# Substitutions in an antibody Fv designed against an antitoxin

The target, an antitoxin: MSGFLDRAKEQAQSALNQGKQKVDEVQQQRAGNDLLKRLGAAYYAERHGSGSPEATQQALTAVQAHITAHGDAFLRGSGT

The starting Fv, with each chain numbered sequentially: VH: EVQLVESGGGLVQPGGSLRLSCAASGLTSNKGLLSWVRQAPGKGLEWVSVFLNPNNTNNADSVKGRFTISRDNSKNTLYLQMNSLRAEDTAVYYCARHAFLSSMGVWGQGTTVTVSS VL: DIQMTQSPSSLSASVGDRVTITCRASQSIDSYLNWYQQKPGKAPKLLIYAASNLQSGVPSRFSGSGSGTDFTLTISSLQPEDFAIYYCQEVNLFNLRTTFGPGTKVDIK

Predicted complex (target, then binder):
Amino acid sequence: MSGFLDRAKEQAQSALNQGKQKVDEVQQQRAGNDLLKRLGAAYYAERHGSGSPEATQQALTAVQAHITAHGDAFLRGSGT
Amino acid sequence: EVQLVESGGGLVQPGGSLRLSCAASGLTSNKGLLSWVRQAPGKGLEWVSVFLNPNNTNNADSVKGRFTISRDNSKNTLYLQMNSLRAEDTAVYYCARHAFLSSMGVWGQGTTVTVSS
Amino acid sequence: DIQMTQSPSSLSASVGDRVTITCRASQSIDSYLNWYQQKPGKAPKLLIYAASNLQSGVPSRFSGSGSGTDFTLTISSLQPEDFAIYYCQEVNLFNLRTTFGPGTKVDIK
């Protein structure tokens, strides 16, 4: 009986940690993809006369900050 | 475990200059955003400056043109050069390391700057 | 620039009470909102990140909710060590700027 409760606590903690990791991965992927979209929009605007090099650099800096904090896995997108 | 220790605070006259240091230690790499956040006596938290790399920093409007953030990677130390100091710059200055989605997960204990005649 | 407000500015509560603190942004910030606890003479401590995610090591009596402009920090059963000032913080991932709310002081009754 006592060992059952200890194992149940360990399994509950492991499941909570795994769920937190999956939520974090989804959130950072979504945020990273939004920053990439902003970079693409800024670059396109610059090349077509409606943007500026400063706006493109700001968008690139935001992507660099995200990579520094979370790595670059979001650049490869979500697979199936 | 990451630890941040601020130093360099003190008493300075208006118009003076002061350089704060934030020494980082622990097993974590030098990667990540670092910020200075200040708190005037009896007041709330105010973000001051963020460092990503030498070419990519940002400052609050209240300190723009007067404060410069920098990092010496060889010493694992963040700096805040404060020029043209004013009485309203009086505060405890915290160094903070950004964590998930730019939340500030690690804070130093702060260093006190007093700007007074 | 984004303006942040918090309600209430202060409250008095007893151990065991349910405490609710709200934070409002002047424009939508999605869920890029964090909550911090600060005790007298101490640095702030991260409690909640991205509106609703509990930071490692923070007791489960703390929870966050909300999106867009309205956010809530809840303490389900107030403990003696929870008497502190609580700050929300919005983060702009695009320009790396951030704004803290003015704080909510939670005092012992």

All structures and outcomes described here were computed rather than measured, and real binding may differ.

## 1. Light S31→G

Light S31, in CDR-L1, had no steady contact with the target. With glycine in its place, the variant was predicted to bind much more weakly. No reliable bound structure emerged. Lost contacts could not explain this, although glycine may have made the loop too flexible.

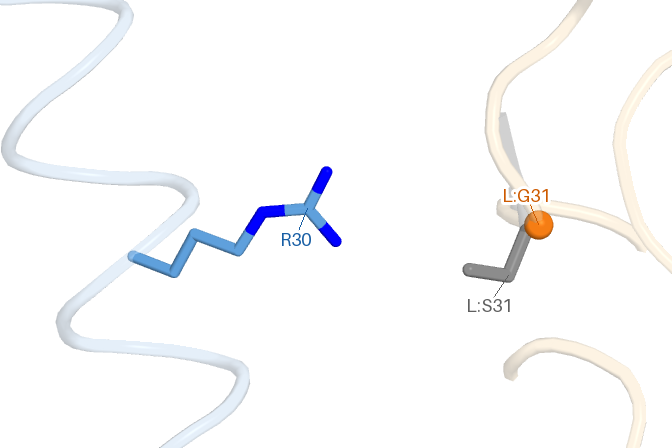
Light S31→G near target R30, laid onto the parent's pose, with the old side chain gray, the new residue orange and the target blue. Only one of the repeated predictions is pictured each time, with dashes for its possible hydrogen bonds; the text follows the consensus of the predictions, so the two can differ.

## 2. Heavy G32→P + light D30→G

Heavy G32 in CDR-H1 grazed target T68, while light D30 in CDR-L1 had no consistent partner. The pair was computed to be strongly unfavorable, and the Fv could not be placed with confidence. Proline restricts a backbone and glycine loosens it, so either could have disturbed its loop.

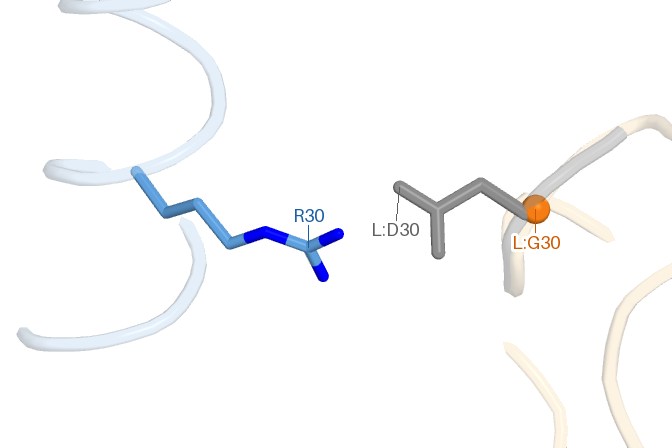
Light D30→G near target R30, laid onto the parent's pose.

## 3. Light F94→S

Light F94 in CDR-L3 lay against target R38, Q58 and A59. The modelled interface deteriorated sharply with serine, leaving no well-defined binding mode. A small polar side chain probably could not replace the ring's broad contact with alanine and the aliphatic parts of arginine and glutamine.

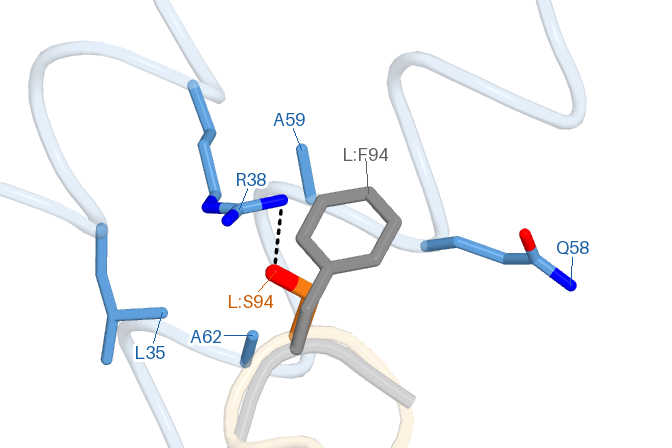
Light F94→S with target L35, R38, Q58, A59 and A62.

## 4. Heavy N30→S + light N53→S

Heavy N30 in CDR-H1 made no lasting contact, whereas light N53 in CDR-L2 hydrogen-bonded to target Q27. This variant was predicted to bind more tightly and became the parent sequence.

Heavy S30 remained unengaged, and light S53 only brushed target D24 and Q27. The hydrogen bond thus appeared dispensable, but the contacts did not explain the gain or show which serine produced it.

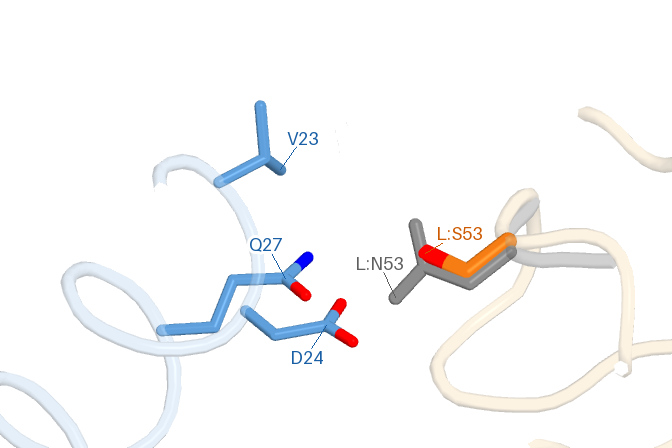
Light N53→S with target V23, D24 and Q27.

## 5. Light S53→H + light S56→D

Both serines sat in CDR-L2, light S53 skimming target D24 and Q27 and light S56 just reaching target K20. Predicted binding became far weaker, with no dependable placement of the Fv. Histidine may have crowded the target helix, or the added negative charge may have been poorly tolerated despite the nearby lysine.

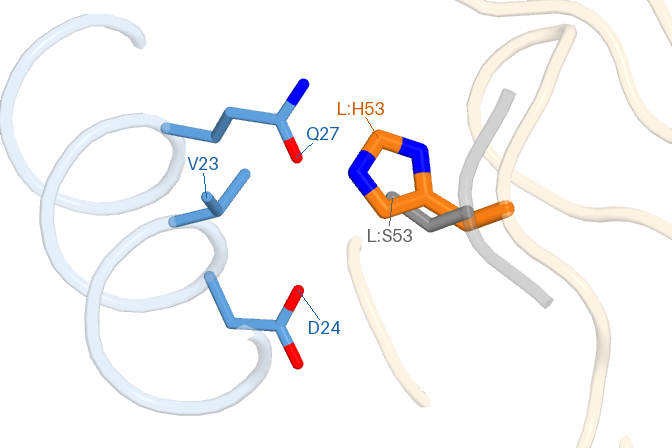
Light S53→H with target V23, D24 and Q27.

## 6. Light Y49→F

The framework residue light Y49 rested against target K20 and D24 and hydrogen-bonded to the latter. Phenylalanine was computed to be highly unfavorable, and the complex lost its defined arrangement. Because only the hydroxyl had been removed, its bond to the aspartate was probably an important anchor.

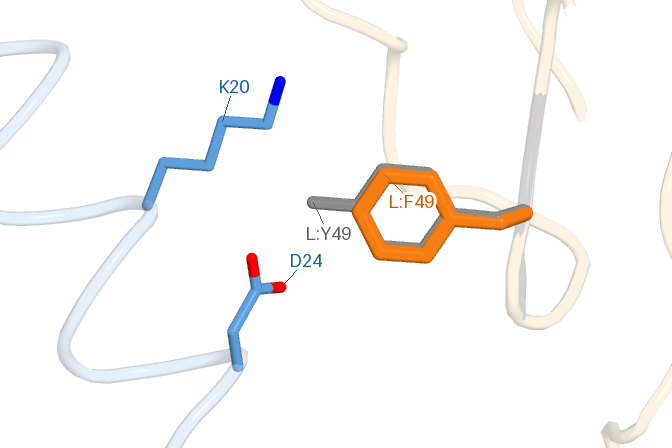
Light Y49→F with target K20 and D24, laid onto the parent's pose.

## 7. Light L54→F + light L93→I

The backbone of light L54 in CDR-L2 hydrogen-bonded to target K20, and light L93 in CDR-L3 made glancing contact with target A31, L35 and A62. The modelled interface deteriorated.

Light F54 lost the bond and only grazed the lysine. Light I93 settled against target A31 and L35, but neighboring light F94 traded target Q58 and A59 for D34, an acid that light D30 also approached. Heavy L101 lost its packing against target Q28. These losses and the charge repulsion probably outweighed the new packing.

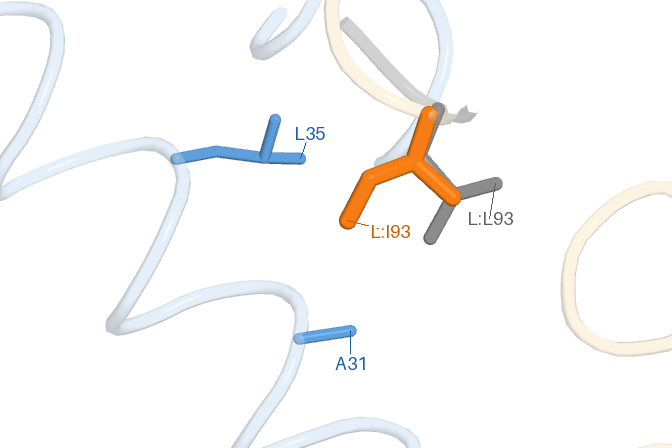
Light L93→I with target A31 and L35.

## 8. Light S53→A + light L96→I

Light S53 lay at the edge of target D24 and Q27, and light L96 in CDR-L3 pressed against target A65. The variant was predicted to bind far more weakly and gave no trustworthy complex. Isoleucine branches closer to the backbone than leucine and may have fitted poorly, though a cost from losing the serine hydroxyl could not be excluded.

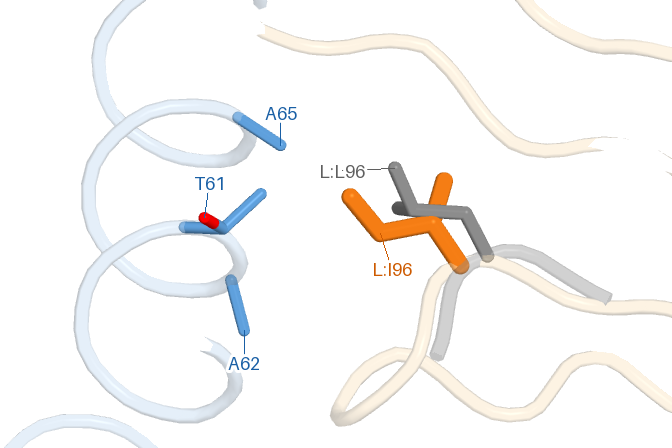
Light L96→I with target T61, A62 and A65.

## 9. Heavy L101→V

Heavy L101 in CDR-H3 leaned on target Q28 and hydrogen-bonded through its backbone to target H70. With valine, the modelled interface deteriorated severely, and the binding mode became uncertain. The shorter, β-branched residue may have been unable to support both the packing and the loop's backbone geometry.

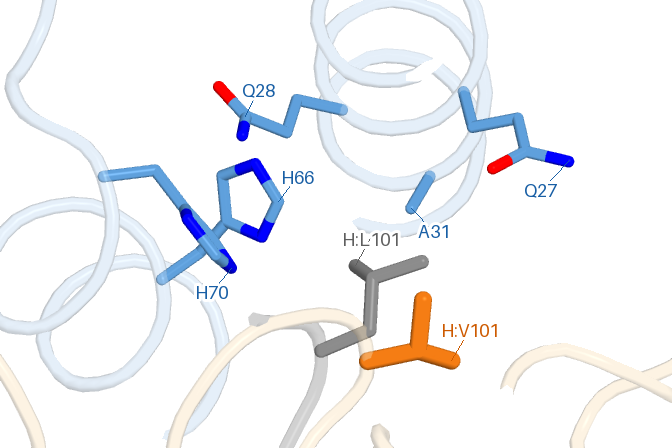
Heavy L101→V with target Q27, Q28, A31, H66 and H70.

## 10. Heavy S103→G + light S31→N

Neither heavy S103 in CDR-H3 nor light S31 touched the target consistently. Together the substitutions were computed to be favorable, and both entered the parent sequence.

Heavy G103 still had no steady partner, and light N31 just reached target Q27. Elsewhere, heavy G32 formed a backbone-to-backbone hydrogen bond with target T68, heavy L33 packed against that threonine, and the backbone of heavy A99 bonded to target H70. Heavy F100 gave up its packing against target D24, Q27 and Q28. Glycine may have let CDR-H3 resettle, but its contribution was not isolated.

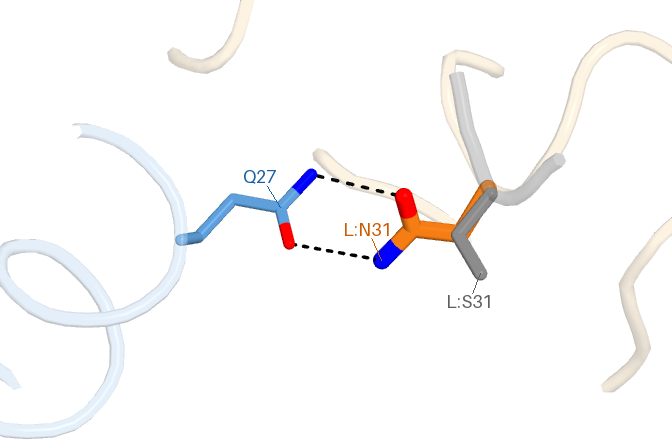
Light S31→N with target Q27.

## 11. Heavy G32→H + light Y49→M

Heavy G32 now shared a backbone bond with target T68, while light Y49 still covered target K20 and bonded to D24. Much weaker binding was predicted, without a credible bound structure. Methionine, like phenylalanine, lacks the tyrosine hydroxyl, which may have been enough to explain the loss. Histidine could also have crowded CDR-H1.

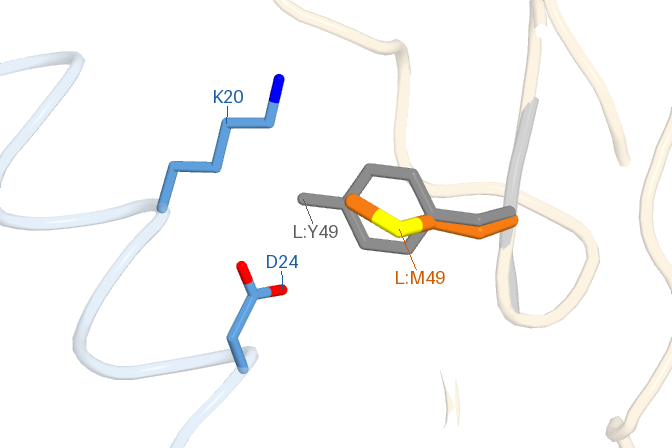
Light Y49→M with target K20 and D24, laid onto the parent's pose.

## 12. Light F94→R + light L96→N

Light F94 covered target R38, Q58 and A59, and light L96 met target A65. Replacing both was computed to be very unfavorable, and no clear orientation was found. Polar side chains probably suited this alanine-rich surface poorly, and the new arginine may have been repelled by target R38.

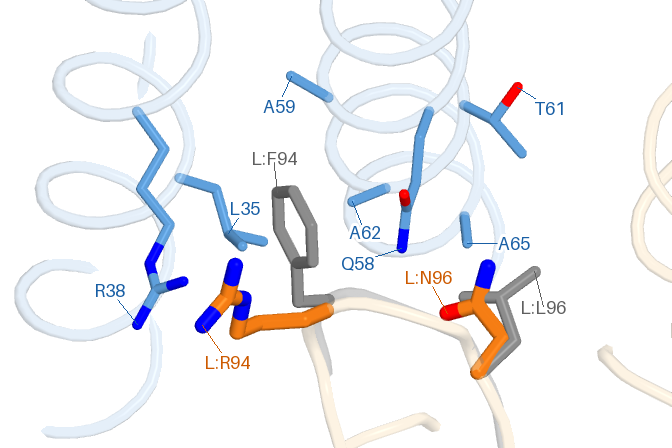
Light F94→R + light L96→N with target L35, R38, Q58, A59, T61, A62 and A65, laid onto the parent's pose.

## 13. Heavy G32→S + light I29→V

Heavy G32 held its backbone bond to target T68, whereas light I29 in CDR-L1 had no regular target contact. The variant was predicted to bind more weakly.

Heavy S32 merely brushed the threonine, and light V29 stayed unengaged. Light F94 gained target L35 but lost Q58 and A59. A side chain at heavy position 32 may have hindered close backbone approach, or the smaller valine may have altered support for the light-chain loops.

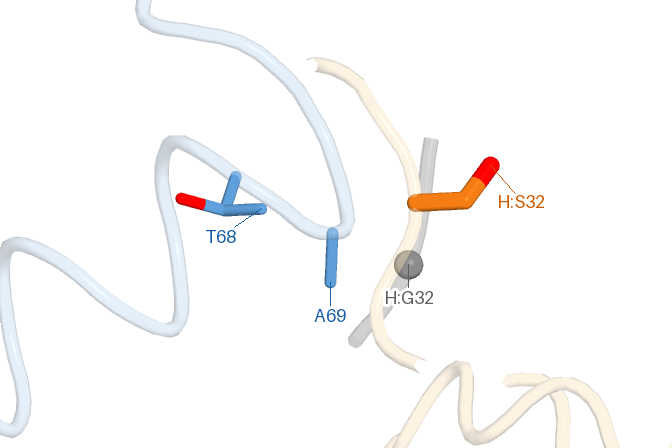
Heavy G32→S with target T68 and A69.

## 14. Heavy M104→N

Heavy M104 in CDR-H3 made no persistent contact with the target. The modelled interface improved with asparagine, and this variant became the parent sequence.

Heavy N104 itself only grazed target A69. However, heavy F100 gained packing against target H66 and a backbone bond to H70, and heavy N56 in CDR-H2 gained a hydrogen bond to target Q64 while losing its packing against T61. Target T68 lost its bond with heavy G32 and its packing with heavy L33. The benefit therefore seemed indirect, arising from repositioned heavy-chain loops.

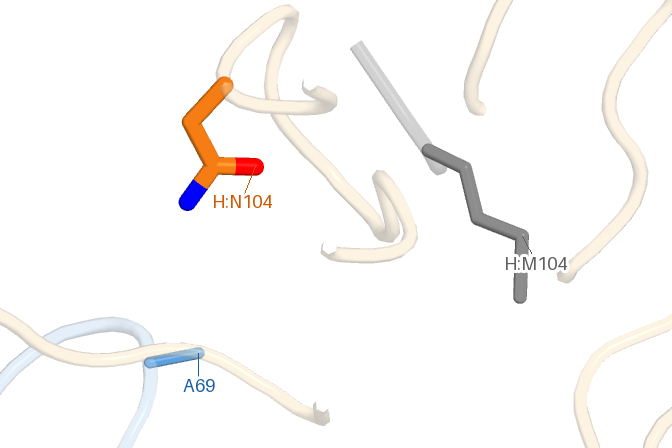
Heavy M104→N with target A69, the earlier binder laid onto the variant's pose.

## 15. Heavy L52→Y + light L54→W

Heavy L52 in CDR-H2 nestled among target Q64, A65 and T68, and the backbone of light L54 bonded to target K20. The two aromatic substitutions were computed to be strongly unfavorable.

Heavy Y52 kept only target A65, and light W54 lay against the lysine without the bond. Heavy N56 exchanged its bond to target Q64 for packing against T61, and light Y32 met target A31, but heavy F100 lost its packing against target H66 and A69. One or both rings probably displaced the Fv through sheer bulk.

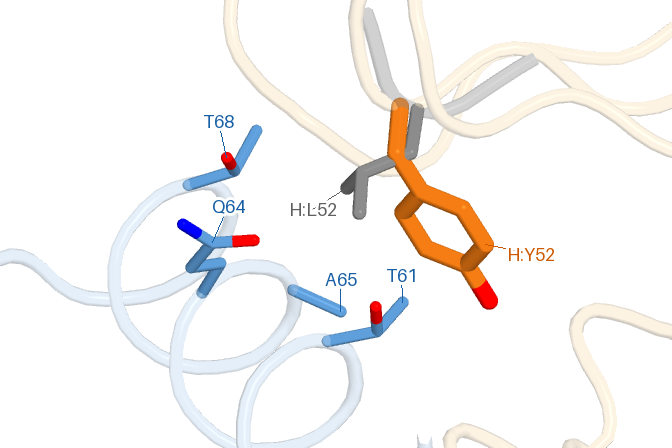
Heavy L52→Y with target T61, Q64, A65 and T68.

## 16. Heavy N104→R + light Y49→H

Heavy N104 lightly touched target A69, while light Y49 engaged target K20 and D24. Predicted binding weakened.

Heavy R104 hydrogen-bonded to target H70 and the backbone of A69. Light H49 preserved the bond and packing with target D24 but no longer covered K20. Histidine may thus have been a partial substitute for tyrosine, although burying arginine's charge could also have carried a cost.

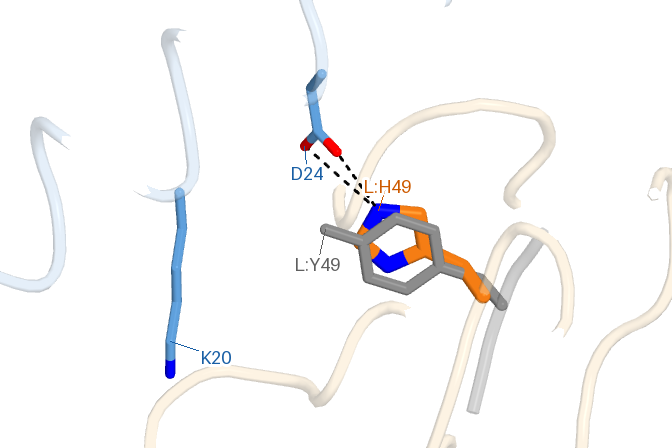
Light Y49→H with target K20 and D24.

## 17. Heavy S102→N + light S53→G

Heavy S102 in CDR-H3 skimmed target D24, Q28 and H70, as light S53 did target K20, D24 and Q27. Predicted binding was essentially unchanged, and the parent sequence was retained. Heavy N102 packed against target H70, while light G53 had no steady contact. Either these peripheral changes mattered little or their effects cancelled.

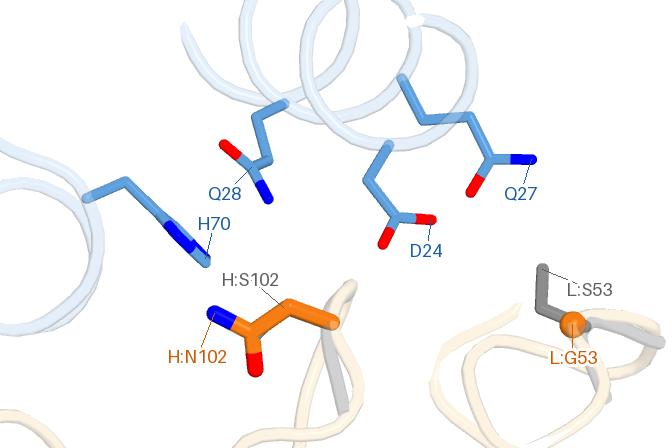
Heavy S102→N + light S53→G with target D24, Q27, Q28 and H70.

## 18. Heavy L52→I + heavy L101→V

Heavy L52 contacted target Q64, A65 and T68, and heavy L101 now met target Q28 through both packing and a backbone bond. The modelled interface deteriorated greatly.

Heavy I52 shifted to target T61, and heavy V101 lay against target Q27, Q28 and H70 without the backbone bond. Light L96 gained target A65, but heavy N56 lost its bond to target Q64, and heavy F100 lost its packing against target H66 and its bond to H70. As in variant 9, β-branching may have distorted the fit, and valine alone could have accounted for the decline.

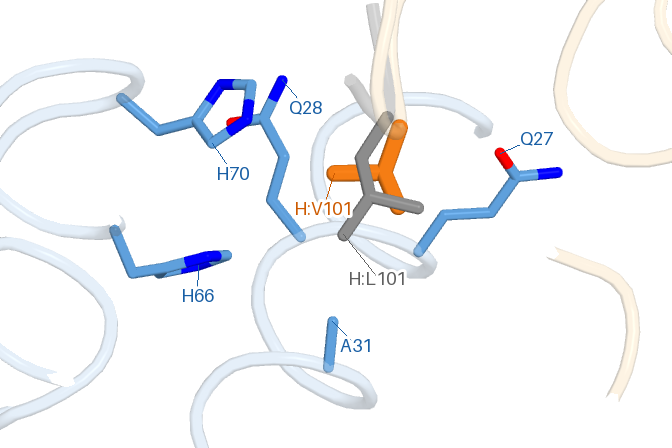
Heavy L101→V with target Q27, Q28, A31, H66 and H70.

## The resulting design

The best design was variant 14, which carried heavy N30→S + heavy S103→G + heavy M104→N + light S31→N + light N53→S. It was predicted to bind much more tightly than the starting Fv, with a confidently modelled interface.

Its sequence: VH: EVQLVESGGGLVQPGGSLRLSCAASGLTSSKGLLSWVRQAPGKGLEWVSVFLNPNNTNNADSVKGRFTISRDNSKNTLYLQMNSLRAEDTAVYYCARHAFLSGNGVWGQGTTVTVSS VL: DIQMTQSPSSLSASVGDRVTITCRASQSIDNYLNWYQQKPGKAPKLLIYAASSLQSGVPSRFSGSGSGTDFTLTISSLQPEDFAIYYCQEVNLFNLRTTFGPGTKVDIK

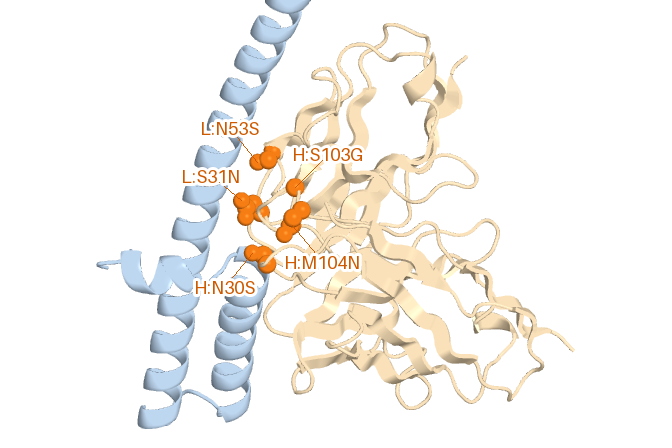
The whole final complex, with the target pale blue, the binder pale orange and the side chains that differ from the start as orange spheres.

## What the target asked of a binder

On the light chain, the predictions favored tyrosine at position 49, offering a ring to target K20 and a hydroxyl to D24, supported by the backbone bond from light L54. They also favored a hydrophobic CDR-L3, with aromatic light F94 across target L35, R38, Q58, A59 and A62, and light L93 and L96 along target T61, A62 and A65. Light D30 formed a salt bridge with target R38, though close to the like charge of target D34.

On the heavy chain, the favored arrangement placed L52 against target Q64, A65 and T68, with polar heavy N56 bonding to target T61 and Q64. Heavy F100 covered target H66 and A69, heavy L101 covered target Q28, and their backbones bonded to target H70 and Q28, respectively.

Predicted gains came from small or polar residues at the margins of the interface, with these anchors kept. The predictions argued against removing the light Y49 hydroxyl, making light F94 polar, shortening heavy L101 to valine or placing glycine at light position 31. Less certainly, because the substitutions came in pairs, they also disfavored replacing heavy G32 or exchanging the other interface leucines for aromatic or β-branched residues.